# Reshaping a minibinder against a bacterial hemerythrin

The target was a hemerythrin family protein from a Rhodospirillales bacterium: MNGGVVDWTPDLSVGVPNLDADHKKLVELLNRVFVAAYAGVEEEVLAGVLAELAAYTKDHFTREEAHLAQRFYPDLPAHKAEHDRLVAELAQISRRAIDERQEGMSADVSEFLRRWLVDHILDRDRAYAEYLKSL

The starting binder was a three-helix design of 83 residues: SEEVVRRISREVFEPMTYEELGRVRNHLARREKRLKARMRRRAARGATPEERRADEQEEMVLRVIARARSEARDRKLAERRAR

This is the structural model for those sequences.
Amino acid sequence: MNGGVVDWTPDLSVGVPNLDADHKKLVELLNRVFVAAYAGVEEEVLAGVLAELAAYTKDHFTREEAHLAQRFYPDLPAHKAEHDRLVAELAQISRRAIDERQEGMSADVSEFLRRWLVDHILDRDRAYAEYLKSL
Amino acid sequence: SEEVVRRISREVFEPMTYEELGRVRNHLARREKRLKARMRRRAARGATPEERRADEQEEMVLRVIARARSEARDRKLAERRAR
């Protein structure tokens, strides 16, 4: 990771073009949130970027879950449970990022946002990518 | 990397007004002063490896973001001259 900004790498691919495109967009949105918060932009600007990230995340999770359901992914219930947890975590950290914006976002908040998506992809999404390849 | 800076400049700072970019510049300048002062204090008492690493990481983040803001401002000025 480059200075708190996430770069897309082949490690993040799950081998499904439309889901990879979603993941790339999520990385872009995450980077926008980090920079906006660090730069001390107005609350309305930061809240807008966070709202866009939250909305796109929900849409992406719905598409991913539908894709896995159609292919009978055995661990879908656990995968969906993690998606629900990530949505809740994003909502919680979003309030913290807004509250802390006056002096810029704390190192803890920025590190959490950076790892929030990437750890899910590298752990859980890679597991389903391996399942899809075995078909 | 250079592509990351370009993307940040287009996605975050390009939509901002010139006045908003000025406020960001002032904010980043204040962060830089605080970071430099903290680094000096830690160096004077013997910074831990963890403190040194964290400070160096923030310095790099600040440099990347400051460059991205500056590139967006420069593009706005160039567009104004071309008209």

The site centred on the target helix carrying N31, R32, V35, Y38 and A39, flanked by the G40–E42 loop, the N-terminal segment and E103. Binder helix 1 lay over V35, while helices 2 and 3 met around Y38. Nothing was measured in a lab, so every structure and effect here is a computed prediction.

## 1. R31E and R34E

For R31E with R34E, predicted binding was far lower. On binder helix 2, R31 had rested against target Y38, and R34 had formed a salt bridge with target E103. The variant had no reliable pose. Placing two acids near E103 plausibly turned attraction into repulsion.

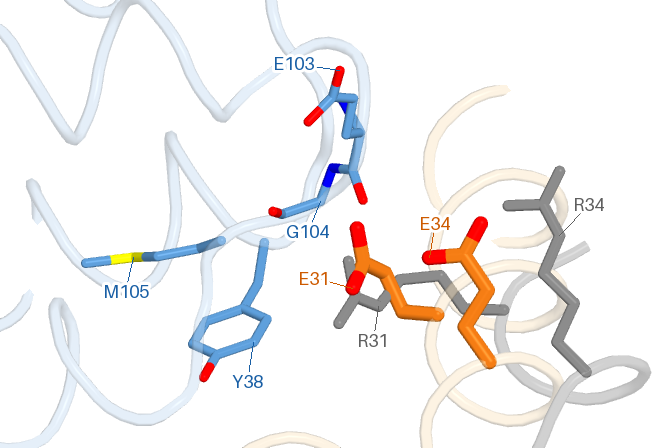
R31E and R34E near target Y38 and E103, with old side chains gray, new ones orange and target residues blue. The close-ups each come from a single predicted structure, whose polar contacts are dashed; the description keeps to bonds found in a majority of the models.

## 2. R31K and I65F

Adding R31K and I65F was expected to make binding much weaker. Lysine kept the charge at binder position 31, while phenylalanine enlarged a helix 3 residue that had touched target V35 and Y38. The model could not settle on a complex, leaving the cause unclear.

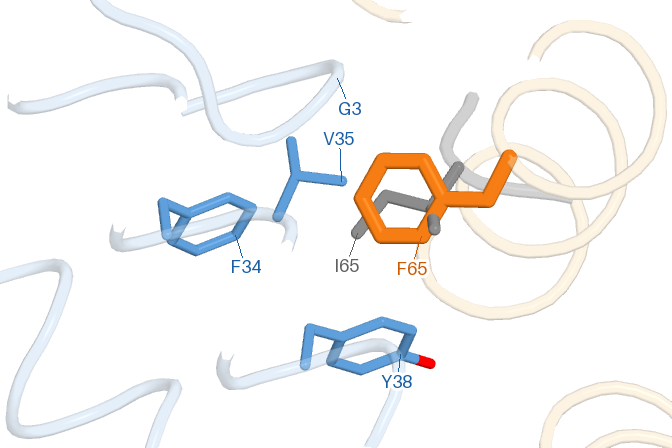
I65F beside target F34, V35 and Y38.

## 3. V24Y and R31M

Incorporating V24Y and R31M sharply reduced predicted affinity. On helix 2, V24 had sat against target A39, and R31 against Y38. No dependable pose emerged. Tyrosine may have been too bulky, or methionine may have lacked a useful charge.

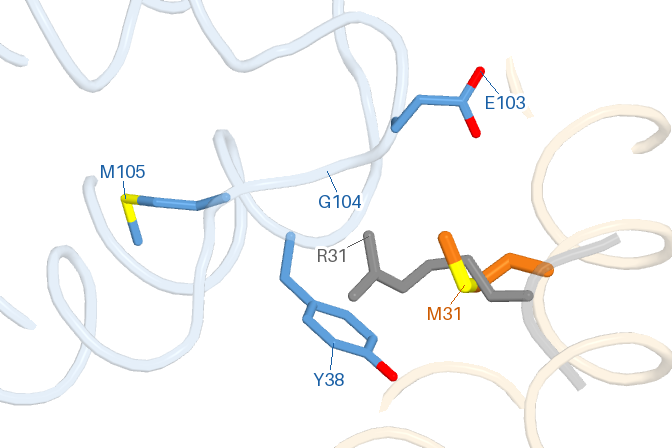
R31M, laid onto the baseline pose, near target Y38 and E103.

## 4. R31A and Q57E

For R31A with Q57E, modelled binding was much lower, again without a trustworthy pose. Binder Q57, on helix 3, had no stable target contact, whereas alanine removed the long side chain lying against target Y38. That made the truncation the likelier cause, though it was not tested alone.

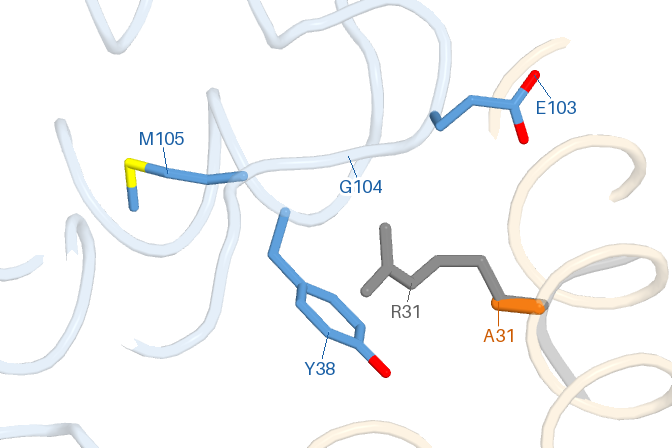
R31A, laid onto the baseline pose, near target Y38 and E103.

## 5. V5A and R31K

Adding V5A and R31K was predicted to make binding tighter, and both swaps entered the baseline. Binder K31 retained the contact with target Y38. On helix 1, the new A5 grazed the target's V5, where the old valine had held no lasting contact, and binder E11 left target R32. These small shifts hardly explained the gain, but R31K alone evidently could not account for step 2.

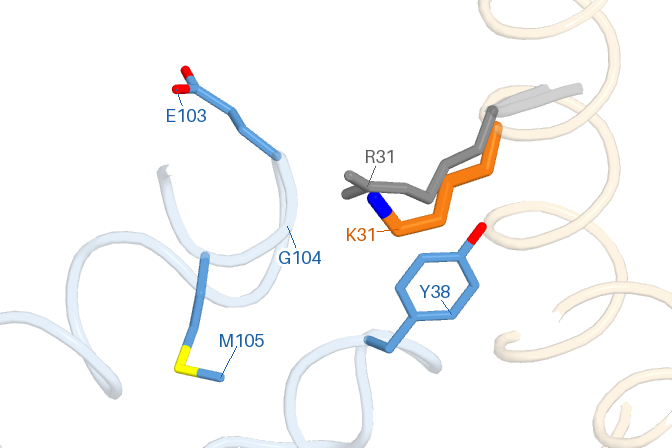
R31K beside target Y38 and E103.

## 6. H27I and V61I

Incorporating H27I and V61I greatly reduced computed affinity. H27, on helix 2, had hydrogen-bonded to the backbone of target Y38 and Q102. Isoleucine has no polar side-chain atoms to do that, and only skimmed A39, G40 and Q102. Binder I61 gained packing on target G3 and F34, apparently too little to compensate.

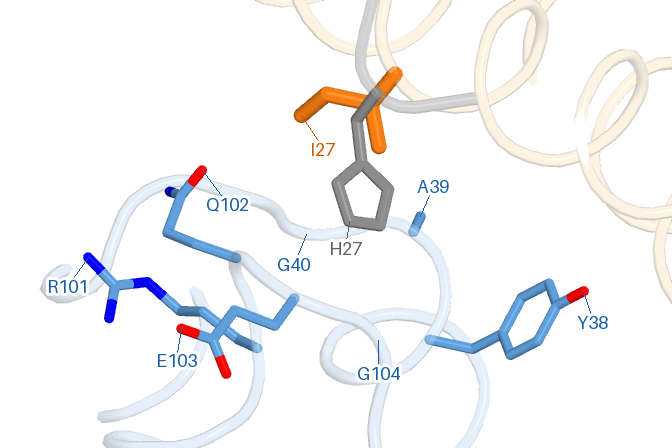
H27I beside target Y38, A39, G40 and Q102.

## 7. V61L and I65F

For V61L with I65F, predicted binding was higher, and the pair joined the baseline. On helix 3, V61 had only brushed target G3, but L61 reached F34. Binder F65 kept the contacts with V35 and Y38 and added F34, suggesting fuller coverage of this hydrophobic patch. I65F had fared badly in step 2, so its effect probably depended on binder positions 5 or 61.

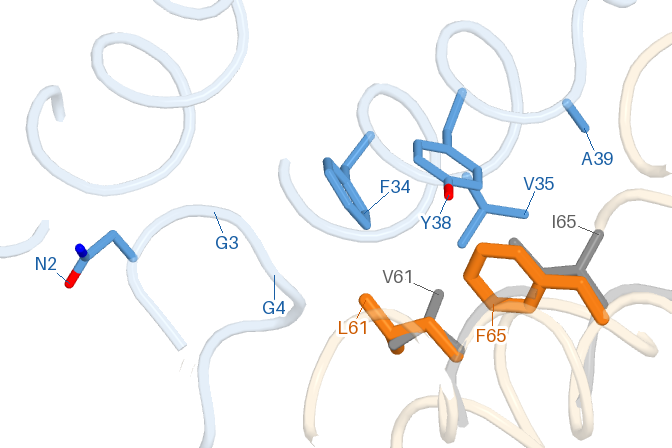
V61L and I65F beside target F34, V35 and Y38.

## 8. I8L and L61I

Adding I8L and L61I was expected to make binding far weaker. On helix 1, L8 still touched target N31 and R32 but lost V35, while binder I61 traded F34 for Y38. Both swaps merely moved a branch point, which suggested that shape mattered as well as hydrophobicity.

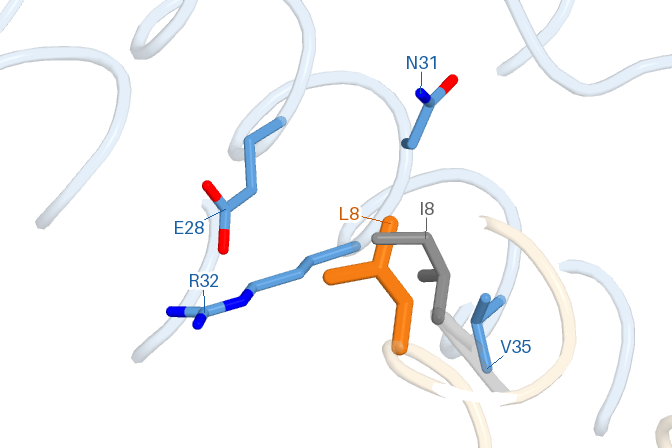
I8L beside target N31, R32 and V35.

## 9. S1N and R53M

Incorporating S1N and R53M reduced predicted affinity. The binder's N-terminal serine had hydrogen-bonded to target D7 through both backbone and side chain, and asparagine kept only the backbone bond. On helix 3, M53 lost the arginine's faint contact with target M1. Either loss could have contributed.

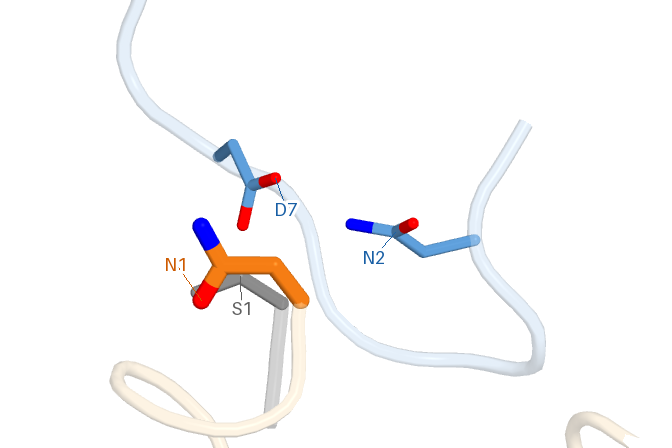
S1N near target N2 and D7.

## 10. I8R and F65L

For I8R with F65L, computed binding was lower. Binder R8 reached target E28, but lost V35 and brought its positive charge close to target R32. Binder L65 kept Y38 while giving up F34 and V35. Both swaps thus withdrew from the hydrophobic patch, a plausible reason for the decline.

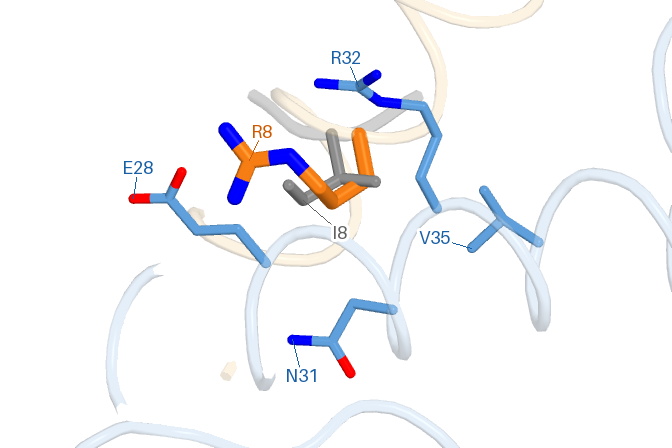
I8R beside target E28, R32 and V35.

## 11. S9D and F65I

Adding S9D and F65I was predicted to make binding much weaker. On helix 1, S9 had lightly touched target V35, and aspartate made no consistent contact. Restoring isoleucine at binder position 65 forfeited target F34. The lost aromatic packing, or a charge beside a nonpolar surface, may have been responsible.

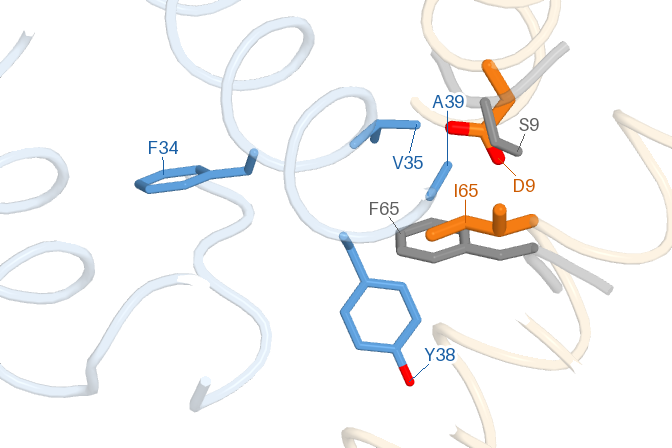
S9D and F65I near target F34, V35 and Y38.

## 12. H27L and K31I

Incorporating H27L and K31I steeply reduced modelled affinity, and no credible pose remained. Binder H27 had bonded to the backbone of target Y38, and K31 had lain against that residue. As in step 6, an aliphatic residue at position 27 could not supply the hydrogen bond, though K31I also removed a charge.

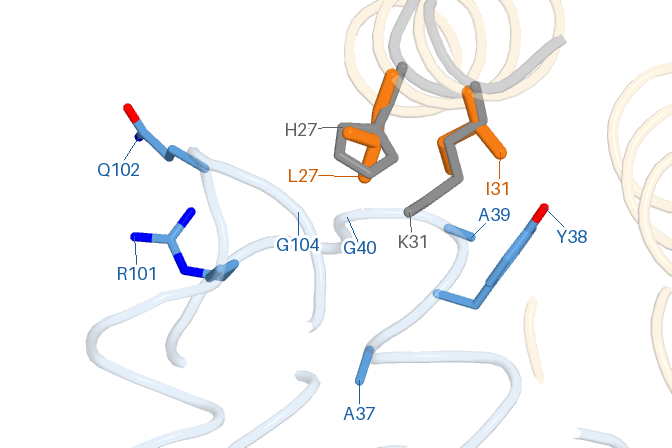
H27L and K31I, laid onto the baseline pose, near target Y38, A39 and G40.

## 13. F13N and R53F

For F13N with R53F, predicted binding was far lower, with the binder's placement unresolved. F13, on helix 1, had covered target V35 and A39, whereas binder R53 had scarcely reached target M1. Replacing the central aromatic ring with a small polar group seemed the more damaging change.

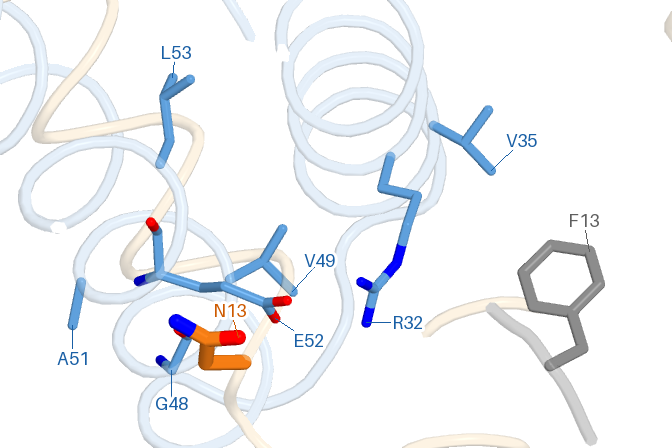
F13N, laid onto the baseline pose, near target R32 and V35.

## 14. M16V and K31Y

Adding M16V and K31Y was expected to make binding much weaker, and gave no convincing complex. M16, in the loop after binder helix 1, had touched target V41. Valine may have been too short for that, and tyrosine may have fitted poorly where the flexible K31 had met target Y38.

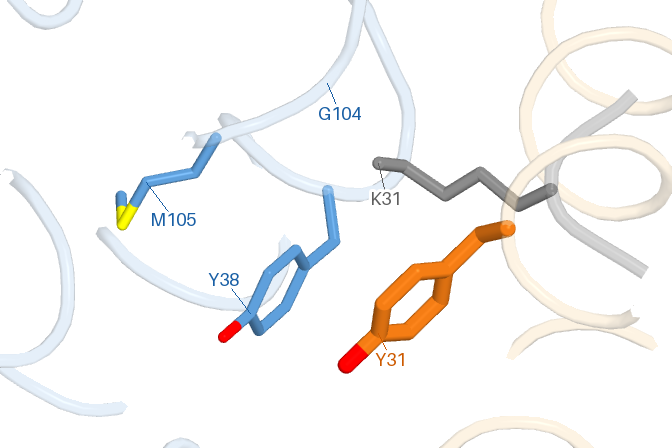
K31Y beside target Y38, G104 and M105.

## 15. I8T and V24M

Incorporating I8T and V24M boosted predicted affinity, and both were carried into the baseline. Binder T8, β-branched like isoleucine, preserved the contacts with target N31, R32 and V35. Binder V24 had only grazed A39 and V41, but the longer methionine settled against A39, G40 and V41. Binder Q57 also gained a hydrogen bond to the backbone of target V5. Better loop coverage was a plausible reason, although neither swap was isolated.

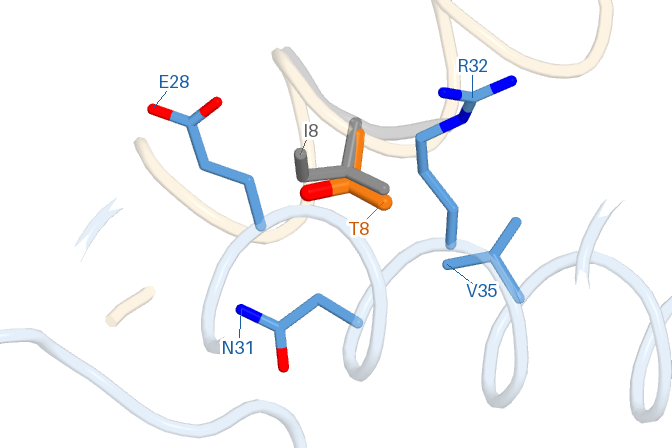
I8T beside target N31, R32 and V35.

## 16. S1W and K31T

For S1W with K31T, computed binding was much lower. Binder W1 lay against target N2 and V5 but abandoned the hydrogen bonds to D7. T31 still touched target Y38, yet binder L28 lost Y38, and M24 lost G40 and V41. Helix 2 appeared to have loosened its hold.

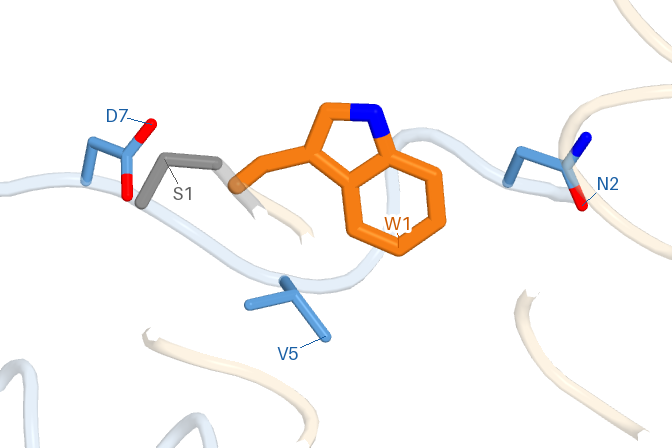
S1W near target N2, V5 and D7.

## 17. S1V and L28F

Adding S1V and L28F was predicted to make binding weaker. The binder's new N-terminal valine exchanged the hydrogen bonds to target D7 for contact with target V5. On helix 2, F28 kept target A39 but lost Y38, perhaps because the ring fitted less well than leucine.

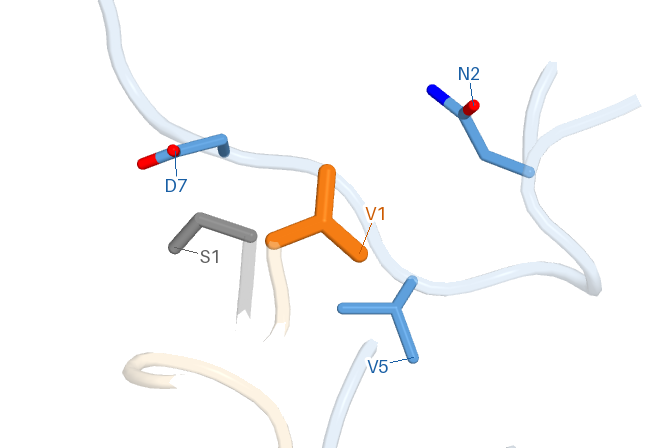
S1V near target N2, V5 and D7.

## What the predictions favor

The best design came from step 15 and carried V5A, I8T, V24M, R31K, V61L and I65F. Its interface was confidently modelled, and its predicted binding far exceeded that of the start.

Final sequence: SEEVARRTSREVFEPMTYEELGRMRNHLARKEKRLKARMRRRAARGATPEERRADEQEEMLLRVFARARSEARDRKLAERRAR

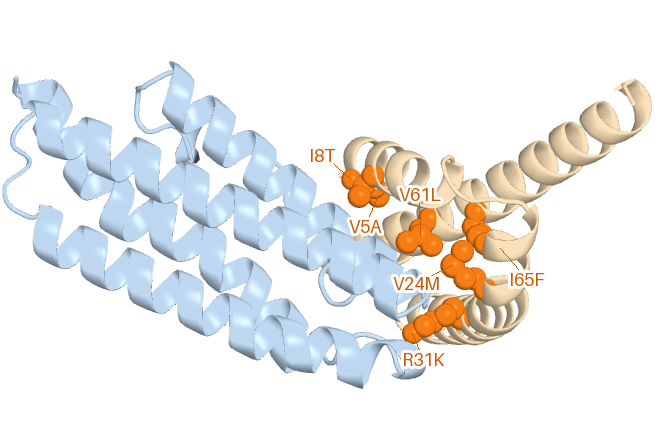
The final complex, with the target pale blue, the binder pale orange and side chains that differ from the start as orange spheres.

Because swaps came in pairs, these preferences are inferences. Around target Y38, the predictions favored binder H27 and E58 for hydrogen bonds, leucine at 28, and a long, positive side chain at 31. Over target V35 and A39, they favored a β-branched residue at 8, with V12 and F13 alongside. Leucine at 61 and phenylalanine at 65 did well together, although F65 was not among the final model's contacts.

At the edges, the favored binder offered M16 and M24 to the target's G40–V41 loop, R23 to E42, and S1 to D7. The changes to avoid were acids facing target E103, anything but arginine or lysine among the residues tried at binder position 31, and replacements that sacrificed the hydrogen bonds of S1 and H27 or the packing on target V35.